# Interface mutations in a minibinder against an L,D-TPase catalytic domain-containing protein

The binder covers a surface of the target, an L,D-TPase catalytic domain-containing protein, made up mainly of a short hydrophobic helix and its flanking loops, where aromatic side chains lie beside polar and charged ones.

Target sequence: MQRLFVLMLTTLVSLPAWAEATLVQVDKSERRMTVFEGDQILASYHIALGGNPQGHKQQEGDEKTPEGSYVLDYIKEDSAYHKAMHISYPDQADQRNAKARGVSPGGFIMIHGQRNGLGWLSGIVQHFNWTDGCIALTNKEMDEFVALVPIGTPIRIDW

Starting minibinder, 73 residues: GGSDFDFLDPVYPLNREQMFEFLRENAEQSWNYLVDNGYLSPDDDEKRARFYALLEADGEERFANIARRAAQQ

Predicted structure:
């Protein structure tokens, strides 16, 4: 029976071709992004954040990566950073907060790969929070992420 | 999570400006780390030239401009 399953099932370490995420979870304090399908972990990545990552993003230029619950709502395939997937920051509450404080909330917070032509630097740059507030992966990780994560997937970002 | 952080293990999650300061102070070790961990070939003279060019004074500005546009796209 076990030998038959090896012939008919994916190996323990391979992902099925049809696996699809139901949640993306970011732990900013550990610089970890985990992709879930239900209770199953599909992938886990060591990520780079904005240069001032602790706390929720409140304005353009604060170099914070947002905290809270958002939606991954579109892909930009022609990114200067390989590929990008948009996080739905600012939401309505973010916009109200920024307006009450008289500032722009910023926007265009993406999950993306490395600068085109510089992917070989990822072995070093991913140890640093080098973005302006986006979440950075290696190019290989970004390809996998786009393949696993359908548009509309919720993302939760916490410290 | 395969850790190839031995060279970088004491490095805290520093920002981009501090990253370039670190790389300037540790240029050869950083290059060797990338080679030793299979991110590039030691014979790639073009990438070596690009690496050292990014450590110059305006390398942070070049890299930051690309990162800023990605965040806005």
């Amino acid at each position: 029976m076990q030998r038959l399953f090896v012939l008919m099932l994916t190996t323990l370490v391979s992902l099925p071709a049809w696996a699809e995420a139901t949640l993306v979870q970011v732990d900013k304090s550990e610089r970890r992004m985990t992709v879930f399908e239900g209770d199953q972990i599909l992938a886990s990545y060591h990520i780079a954040l904005g240069g001032n990552p602790q706390g929720h993003k409140q304005q353009e230029g604060d170099e914070k990566t947002p905290e809270g619950s958002y939606v991954l709502d579109y892909i930009k395939e022609d990114s200067a950073y390989h590929k990008a997937m948009h996080i739905s920051y600012p939401d309505q509450a973010d916009q109200r907060n920024a307006k009450a404080r008289g500032v722009s909330p910023g926007g265009f917070i993406m999950i993306h790969g490395q600068r085109n032509g510089l992917g070989w630097l990822s072995g070093i740059v991913q140890h640093f929070n080098w973005t302006d507030g986006c979440i950075a992966l290696t190019n290989k990780e970004m390809d996998e992420f786009v393949a696993l994560v359908p548009i509309g997937t919720p993302i939760r970002i916490d410290w | 999570g395969g850790s190839d952080f031995d060279f970088l293990d004491p490095v805290y999650p520093l920002n981009r400006e501090q990253m370039f300061e670190f790389l300037r102070e540790n240029a050869e070790q950083s290059w060797n780390y990338l080679v030793d961990n299979g991110y590039l070939s030691p014979d790639d003279d073009e990438k070596r030239a690009r690496f050292y060019a990014l450590l110059e004074a305006d390398g942070e500005e070049r890299f930051a401009n690309i990162a800023r546009r990605a965040a806005q796209q």

Every structure and outcome described here is computed, and none rests on a binding measurement. Each variant carries one binder mutation and is compared with the working design, the best up to that point, which is initially the starting sequence.

## K47→E

K47→E, in binder helix 3, is inferior by the score and is not kept. The lysine lies against target W120, whereas glutamate only grazes it. A shorter, negatively charged side chain is probably a poorer partner for the electron-rich indole ring.

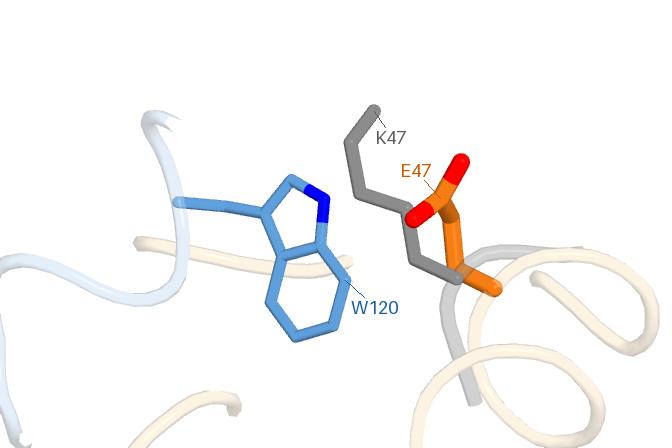
K47→E beside target W120, with the old side chain in gray, the new one in orange and the target in blue. Here and below, any dashes link polar atoms that lie close in one sampled model; the discussion ignores those that don't recur across predictions.

## F22→M

F22→M, in helix 2, is predicted to bind far more weakly. The phenylalanine rests on target F128, and the variant cannot be placed reliably on the target. Methionine preserves hydrophobicity, so the missing ingredient may be a flat, rigid ring.

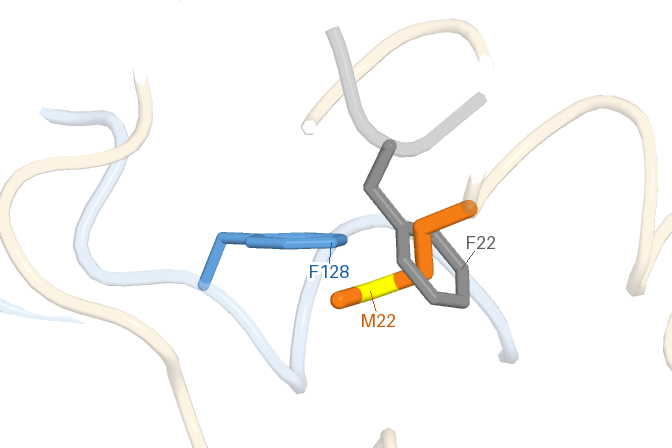
F22→M with target F128.

## L34→M

L34→M, further along helix 2, is computed to be strongly unfavorable. Leucine nestles among W120, L121, G123 and I124 of the target helix, while the methionine variant has no dependable binding mode. A compact, branched side chain may fill this site better than a flexible, linear one.

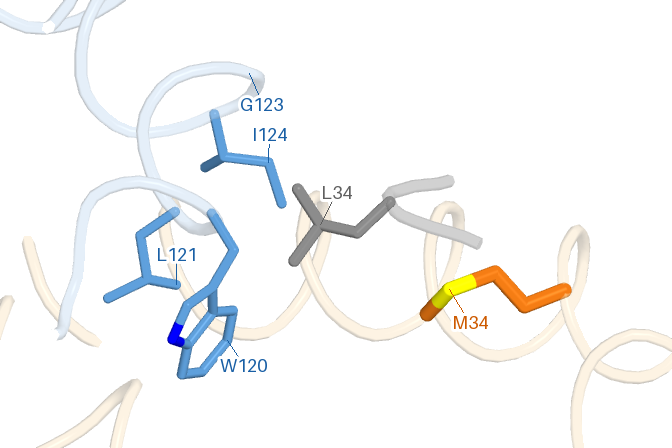
L34→M laid onto the working design's pose, with target W120, L121, G123 and I124.

## L54→H

L54→H, in helix 3, is far inferior by the score. Leucine makes only marginal contact with target L118 and L121, and the variant's placement is uncertain. Such light contact hardly explains the loss, although a polar imidazole could be costly near these leucines or disturb the binder's own packing.

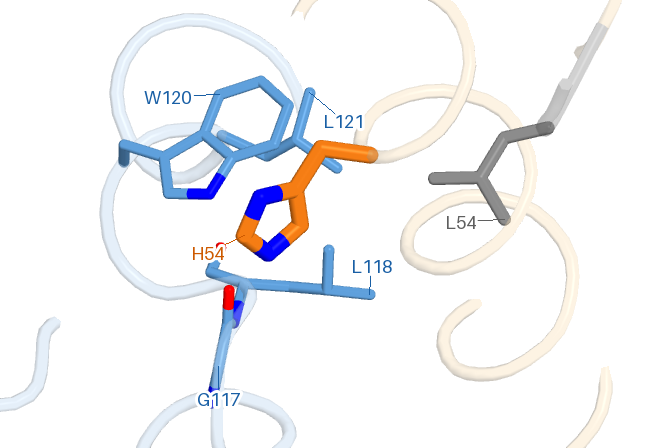
L54→H overlaid on the working design's pose, near target G117, L118, W120 and L121.

## N15→S

With N15→S, in the loop before helix 2, the binder is predicted to bind much worse. Asparagine sits against target G51, and no trustworthy complex emerges with serine. Glycine leaves the target backbone exposed, and asparagine may have the right reach and shape to meet it.

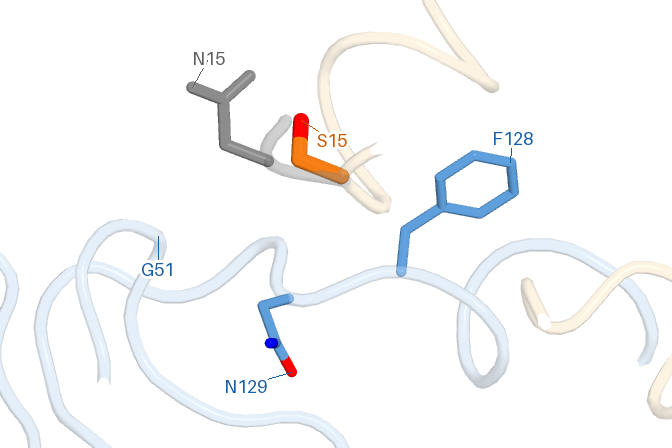
N15→S on the working design's pose, with target G51, F128 and N129.

## A67→Q

A67→Q, in helix 4, is computed to be highly unfavorable. Alanine touches target Y81 and hydrogen-bonds to it through the binder backbone. The variant's position is unresolved, possibly because glutamine is too large for so close an approach.

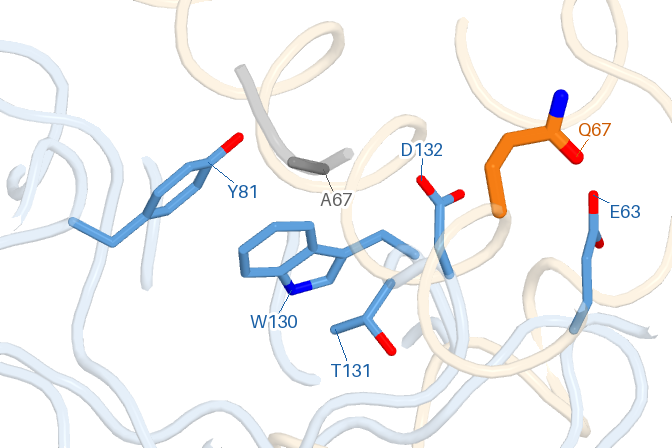
A67→Q on the working design's pose, with target E63, Y81, W130, T131 and D132.

## Y33→L

Y33→L, in helix 2, is about equal by the score and is not adopted. Tyrosine leans on target I124, whereas leucine has no persistent partner, and neighboring binder L34 loses target L121. Neither contact appears essential.

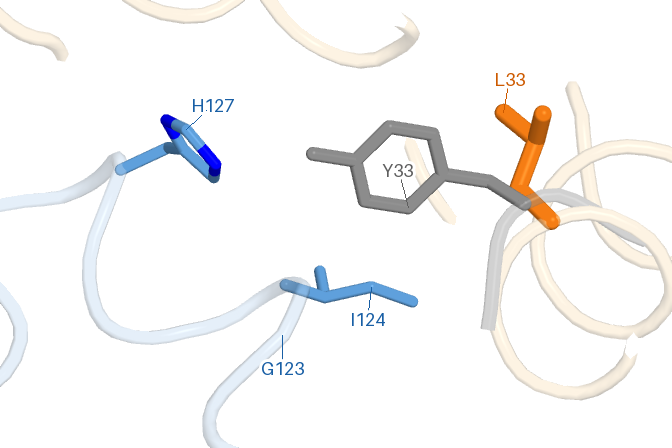
Y33→L with target G123, I124 and H127.

## R16→Y

R16→Y, early in helix 2, is predicted to bind much more weakly. Arginine lies along target W130, hydrogen-bonds to its backbone and forms a salt bridge with target D132. The variant yields no reliable complex. Tyrosine could in principle contact an indole, but it lacks the positive charge that probably helps anchor this segment.

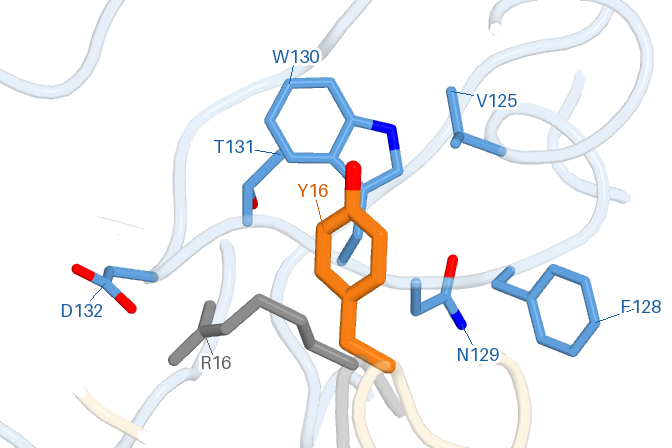
R16→Y on the working design's pose, with target residues including F128, W130 and D132.

## N15→Y

N15→Y is far inferior by the score. The loop asparagine meets target G51, but with tyrosine the binder has no well-defined position. Since both the smaller serine and the larger tyrosine fare badly, the site may depend on asparagine's particular fit or on the loop shape it supports.

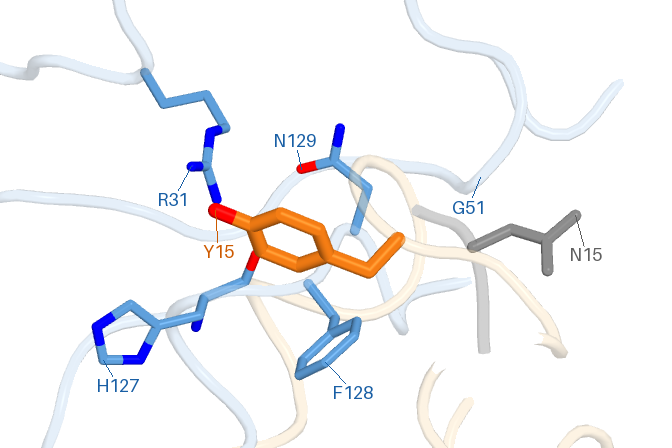
N15→Y on the working design's pose, with target R31, G51, H127, F128 and N129.

## L40→Y

L40→Y, in the loop between helices 2 and 3, is predicted to bind far worse. Leucine contacts target W120, and the variant's model is too uncertain to assign contacts. A long, rigid phenol may not fit between this loop and the indole.

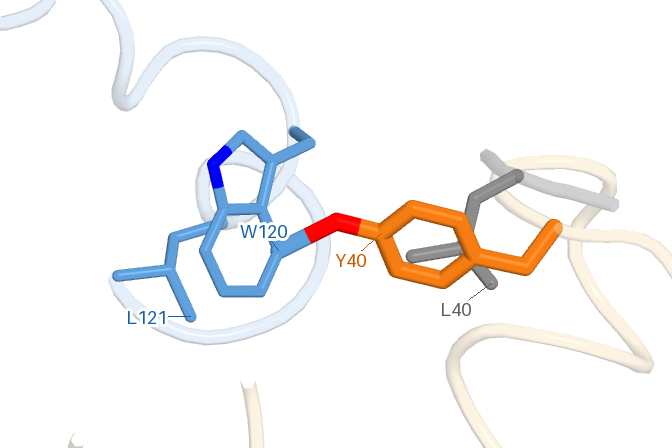
L40→Y with target W120 and L121.

## F22→I

F22→I is computed to be strongly unfavorable. It removes the helix 2 ring that meets target F128, and no convincing binding mode remains. Together with the methionine variant, this suggests that hydrophobicity alone cannot replace the aromatic pairing.

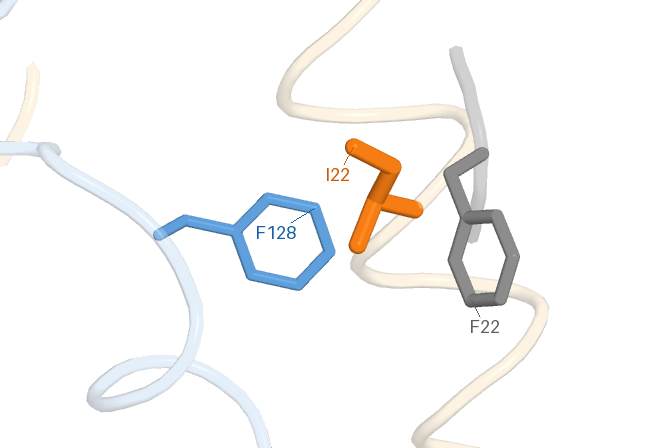
F22→I on the working design's pose, beside target F128.

## F51→Q

F51→Q, in helix 3, is predicted to bind far more weakly. Phenylalanine covers target W120 and L121. The variant docks differently, with glutamine against target Y74 and I75 and hydrogen-bonded to the I75 backbone. These contacts apparently do not make up for a lost hydrophobic anchor on the target helix.

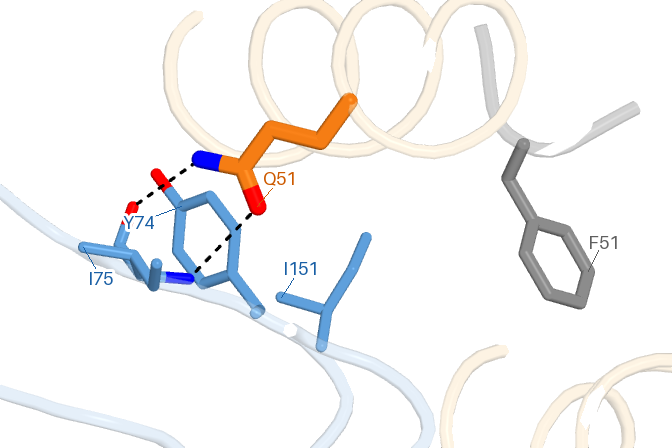
F51→Q with the earlier binder laid onto the variant's pose, near target Y74, I75 and I151.

## A70→R

A70→R, in helix 4, is greatly inferior by the score, so the starting sequence remains the working design. Alanine rests on target Y81, and the variant cannot be positioned with confidence. Arginine's bulk, its charge or both may be responsible.

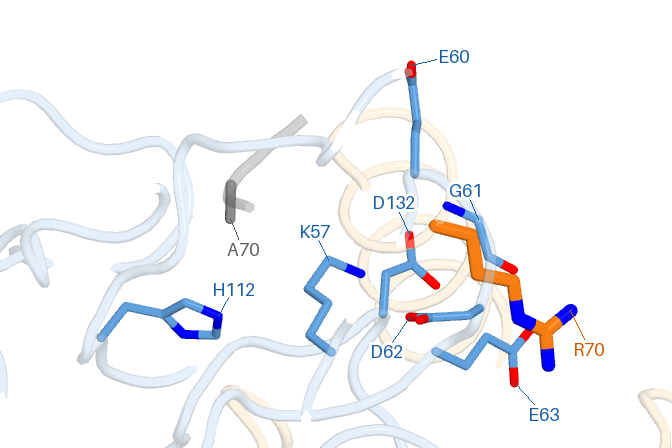
A70→R on the working design's pose, with target residues including K57, E60, D62, E63 and D132.

## L40→V

L40→V is predicted to bind more tightly and becomes the working design. Valine contacts target W120, as leucine does. Elsewhere, binder L34 loses target L121 and G123, and binder F63 loses target L118, so the contacts do not explain the gain. A preference for a compact side chain in this loop would fit both the valine and tyrosine results.

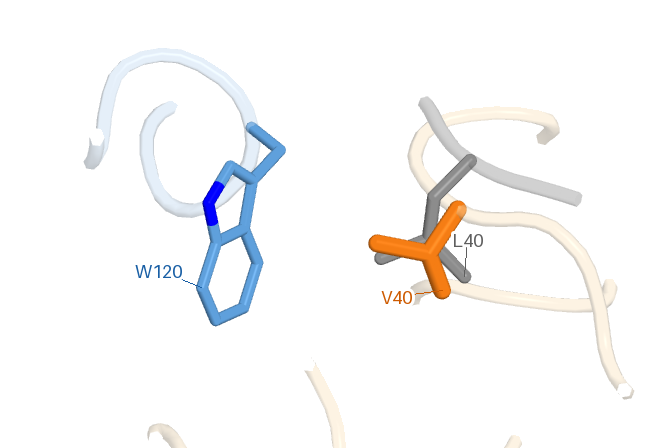
L40→V beside target W120.

## R50→T

R50→T, in helix 3, is computed to be favorable and is carried forward with V40. Arginine hydrogen-bonds to the backbone of target G117 but lies close to the like charge of target R115. Threonine instead sits against target W120.

Binder E60 now forms a salt bridge with R115, and binder F63 trades target W130 for R115 and L118, while binder R16 loses a backbone hydrogen bond with target N129. Removing the positive charge plausibly relieves repulsion and lets helix 4 engage R115.

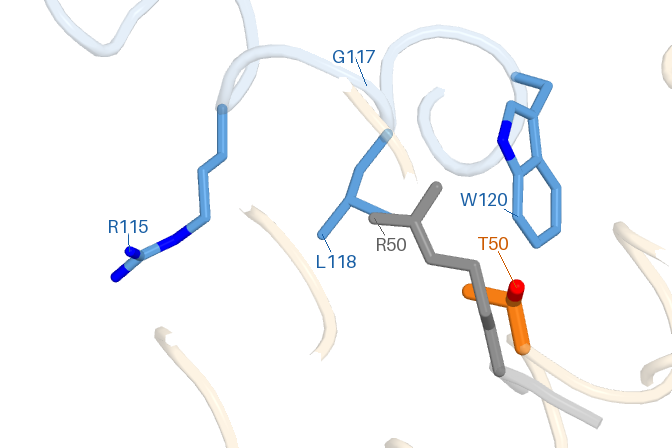
R50→T with target R115, G117, L118 and W120.

## M19→W

M19→W, in helix 2, is predicted to bind worse and is set aside. Methionine reaches target V125, F128 and W130, whereas tryptophan retains only F128. Binder F20 gains contact with F128, and binder R16 a hydrogen bond to the backbone of target T131. However, binder L8 loses its backbone hydrogen bond to target H127, and binder P13 and L14 lose their packing against target R31 and F128, respectively. The indole is probably too bulky for the recess and displaces the binder's N-terminal segment.

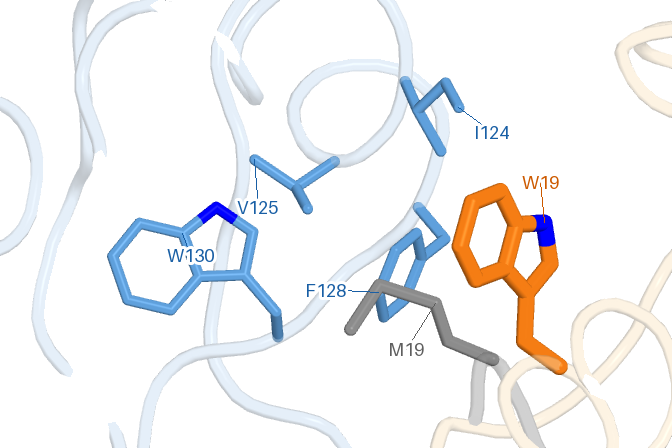
M19→W with target I124, V125, F128 and W130.

## L14→F

L14→F, in the loop before helix 2, is computed to be roughly neutral, and leucine stays. Both residues lie against target F128 and share a backbone-to-backbone hydrogen bond with target N129. That bond needs no particular side chain, and either hydrophobic group seems adequate for F128.

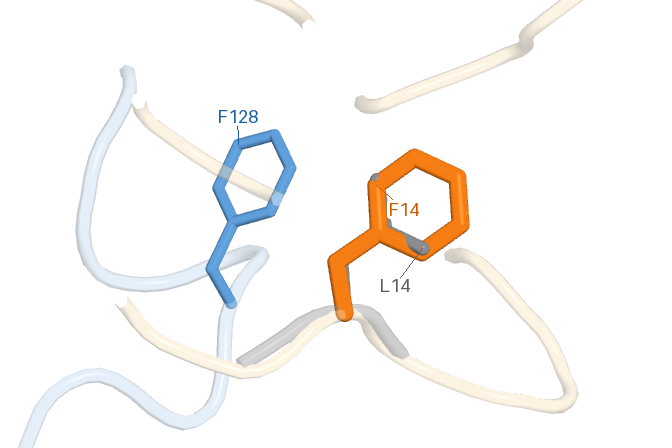
L14→F beside target F128.

## A70→W

A70→W is inferior by the score and is not retained. In the current working design, this helix 4 alanine sits against target G117, whereas tryptophan finds no lasting partner. Binder F63 regains target W130, but the salt bridge from binder E60 to target R115 disappears, and binder L8 loses both target I124 and its backbone hydrogen bond to target H127. As with arginine, a large side chain may keep helix 4 from seating closely.

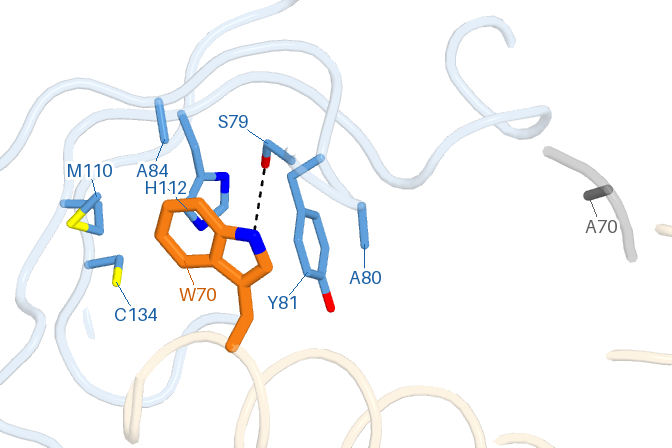
A70→W with the earlier binder laid onto the variant's pose, near target residues including Y81, M110, H112 and C134.

## The design with L40→V and R50→T

Best sequence of the series: GGSDFDFLDPVYPLNREQMFEFLRENAEQSWNYLVDNGYVSPDDDEKRATFYALLEADGEERFANIARRAAQQ

This design carries L40→V and R50→T. It is predicted to bind far better than the starting sequence, and its interface is modelled with confidence.

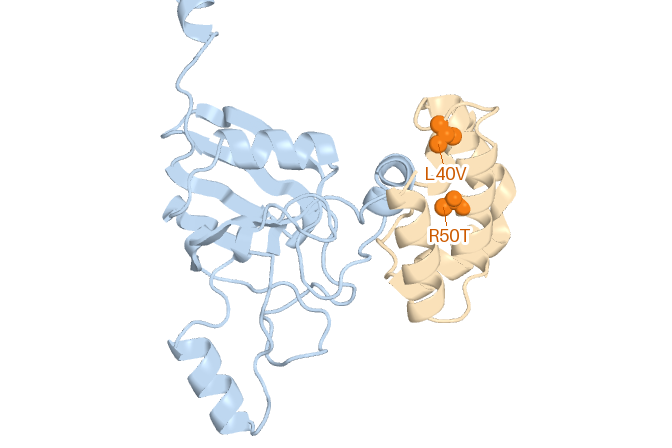
The whole final complex, with the target in pale blue, the binder in pale orange and the side chains from L40→V and R50→T as orange spheres.

## What the predictions favor on this target

The predictions favor hydrophobic coverage of two neighboring target patches. Around target W120, L121 and I124, they prefer a binder with leucine at 34, a compact valine at 40, phenylalanine at 51 and lysine over glutamate at 47. Around target F128 and W130, they prefer an aromatic ring at binder position 22 and flexible methionine over tryptophan at 19. Binder position 14 accepts leucine or phenylalanine, and 33 accepts tyrosine or leucine.

At the polar margins, the favored binder complements the target's charges. Its R16 pairs with target D132, and its neutral T50 accompanies a salt bridge from its E60 to target R115. Asparagine is preferred at binder position 15, opposite target G51.

The predictions argue against a positive charge at binder position 50, polar replacements at 51 and 54, and aliphatic replacements at 22. They also disfavor added bulk at 19 and 40, and at 67 and 70, where small alanines appear to let helix 4 lie close to the target.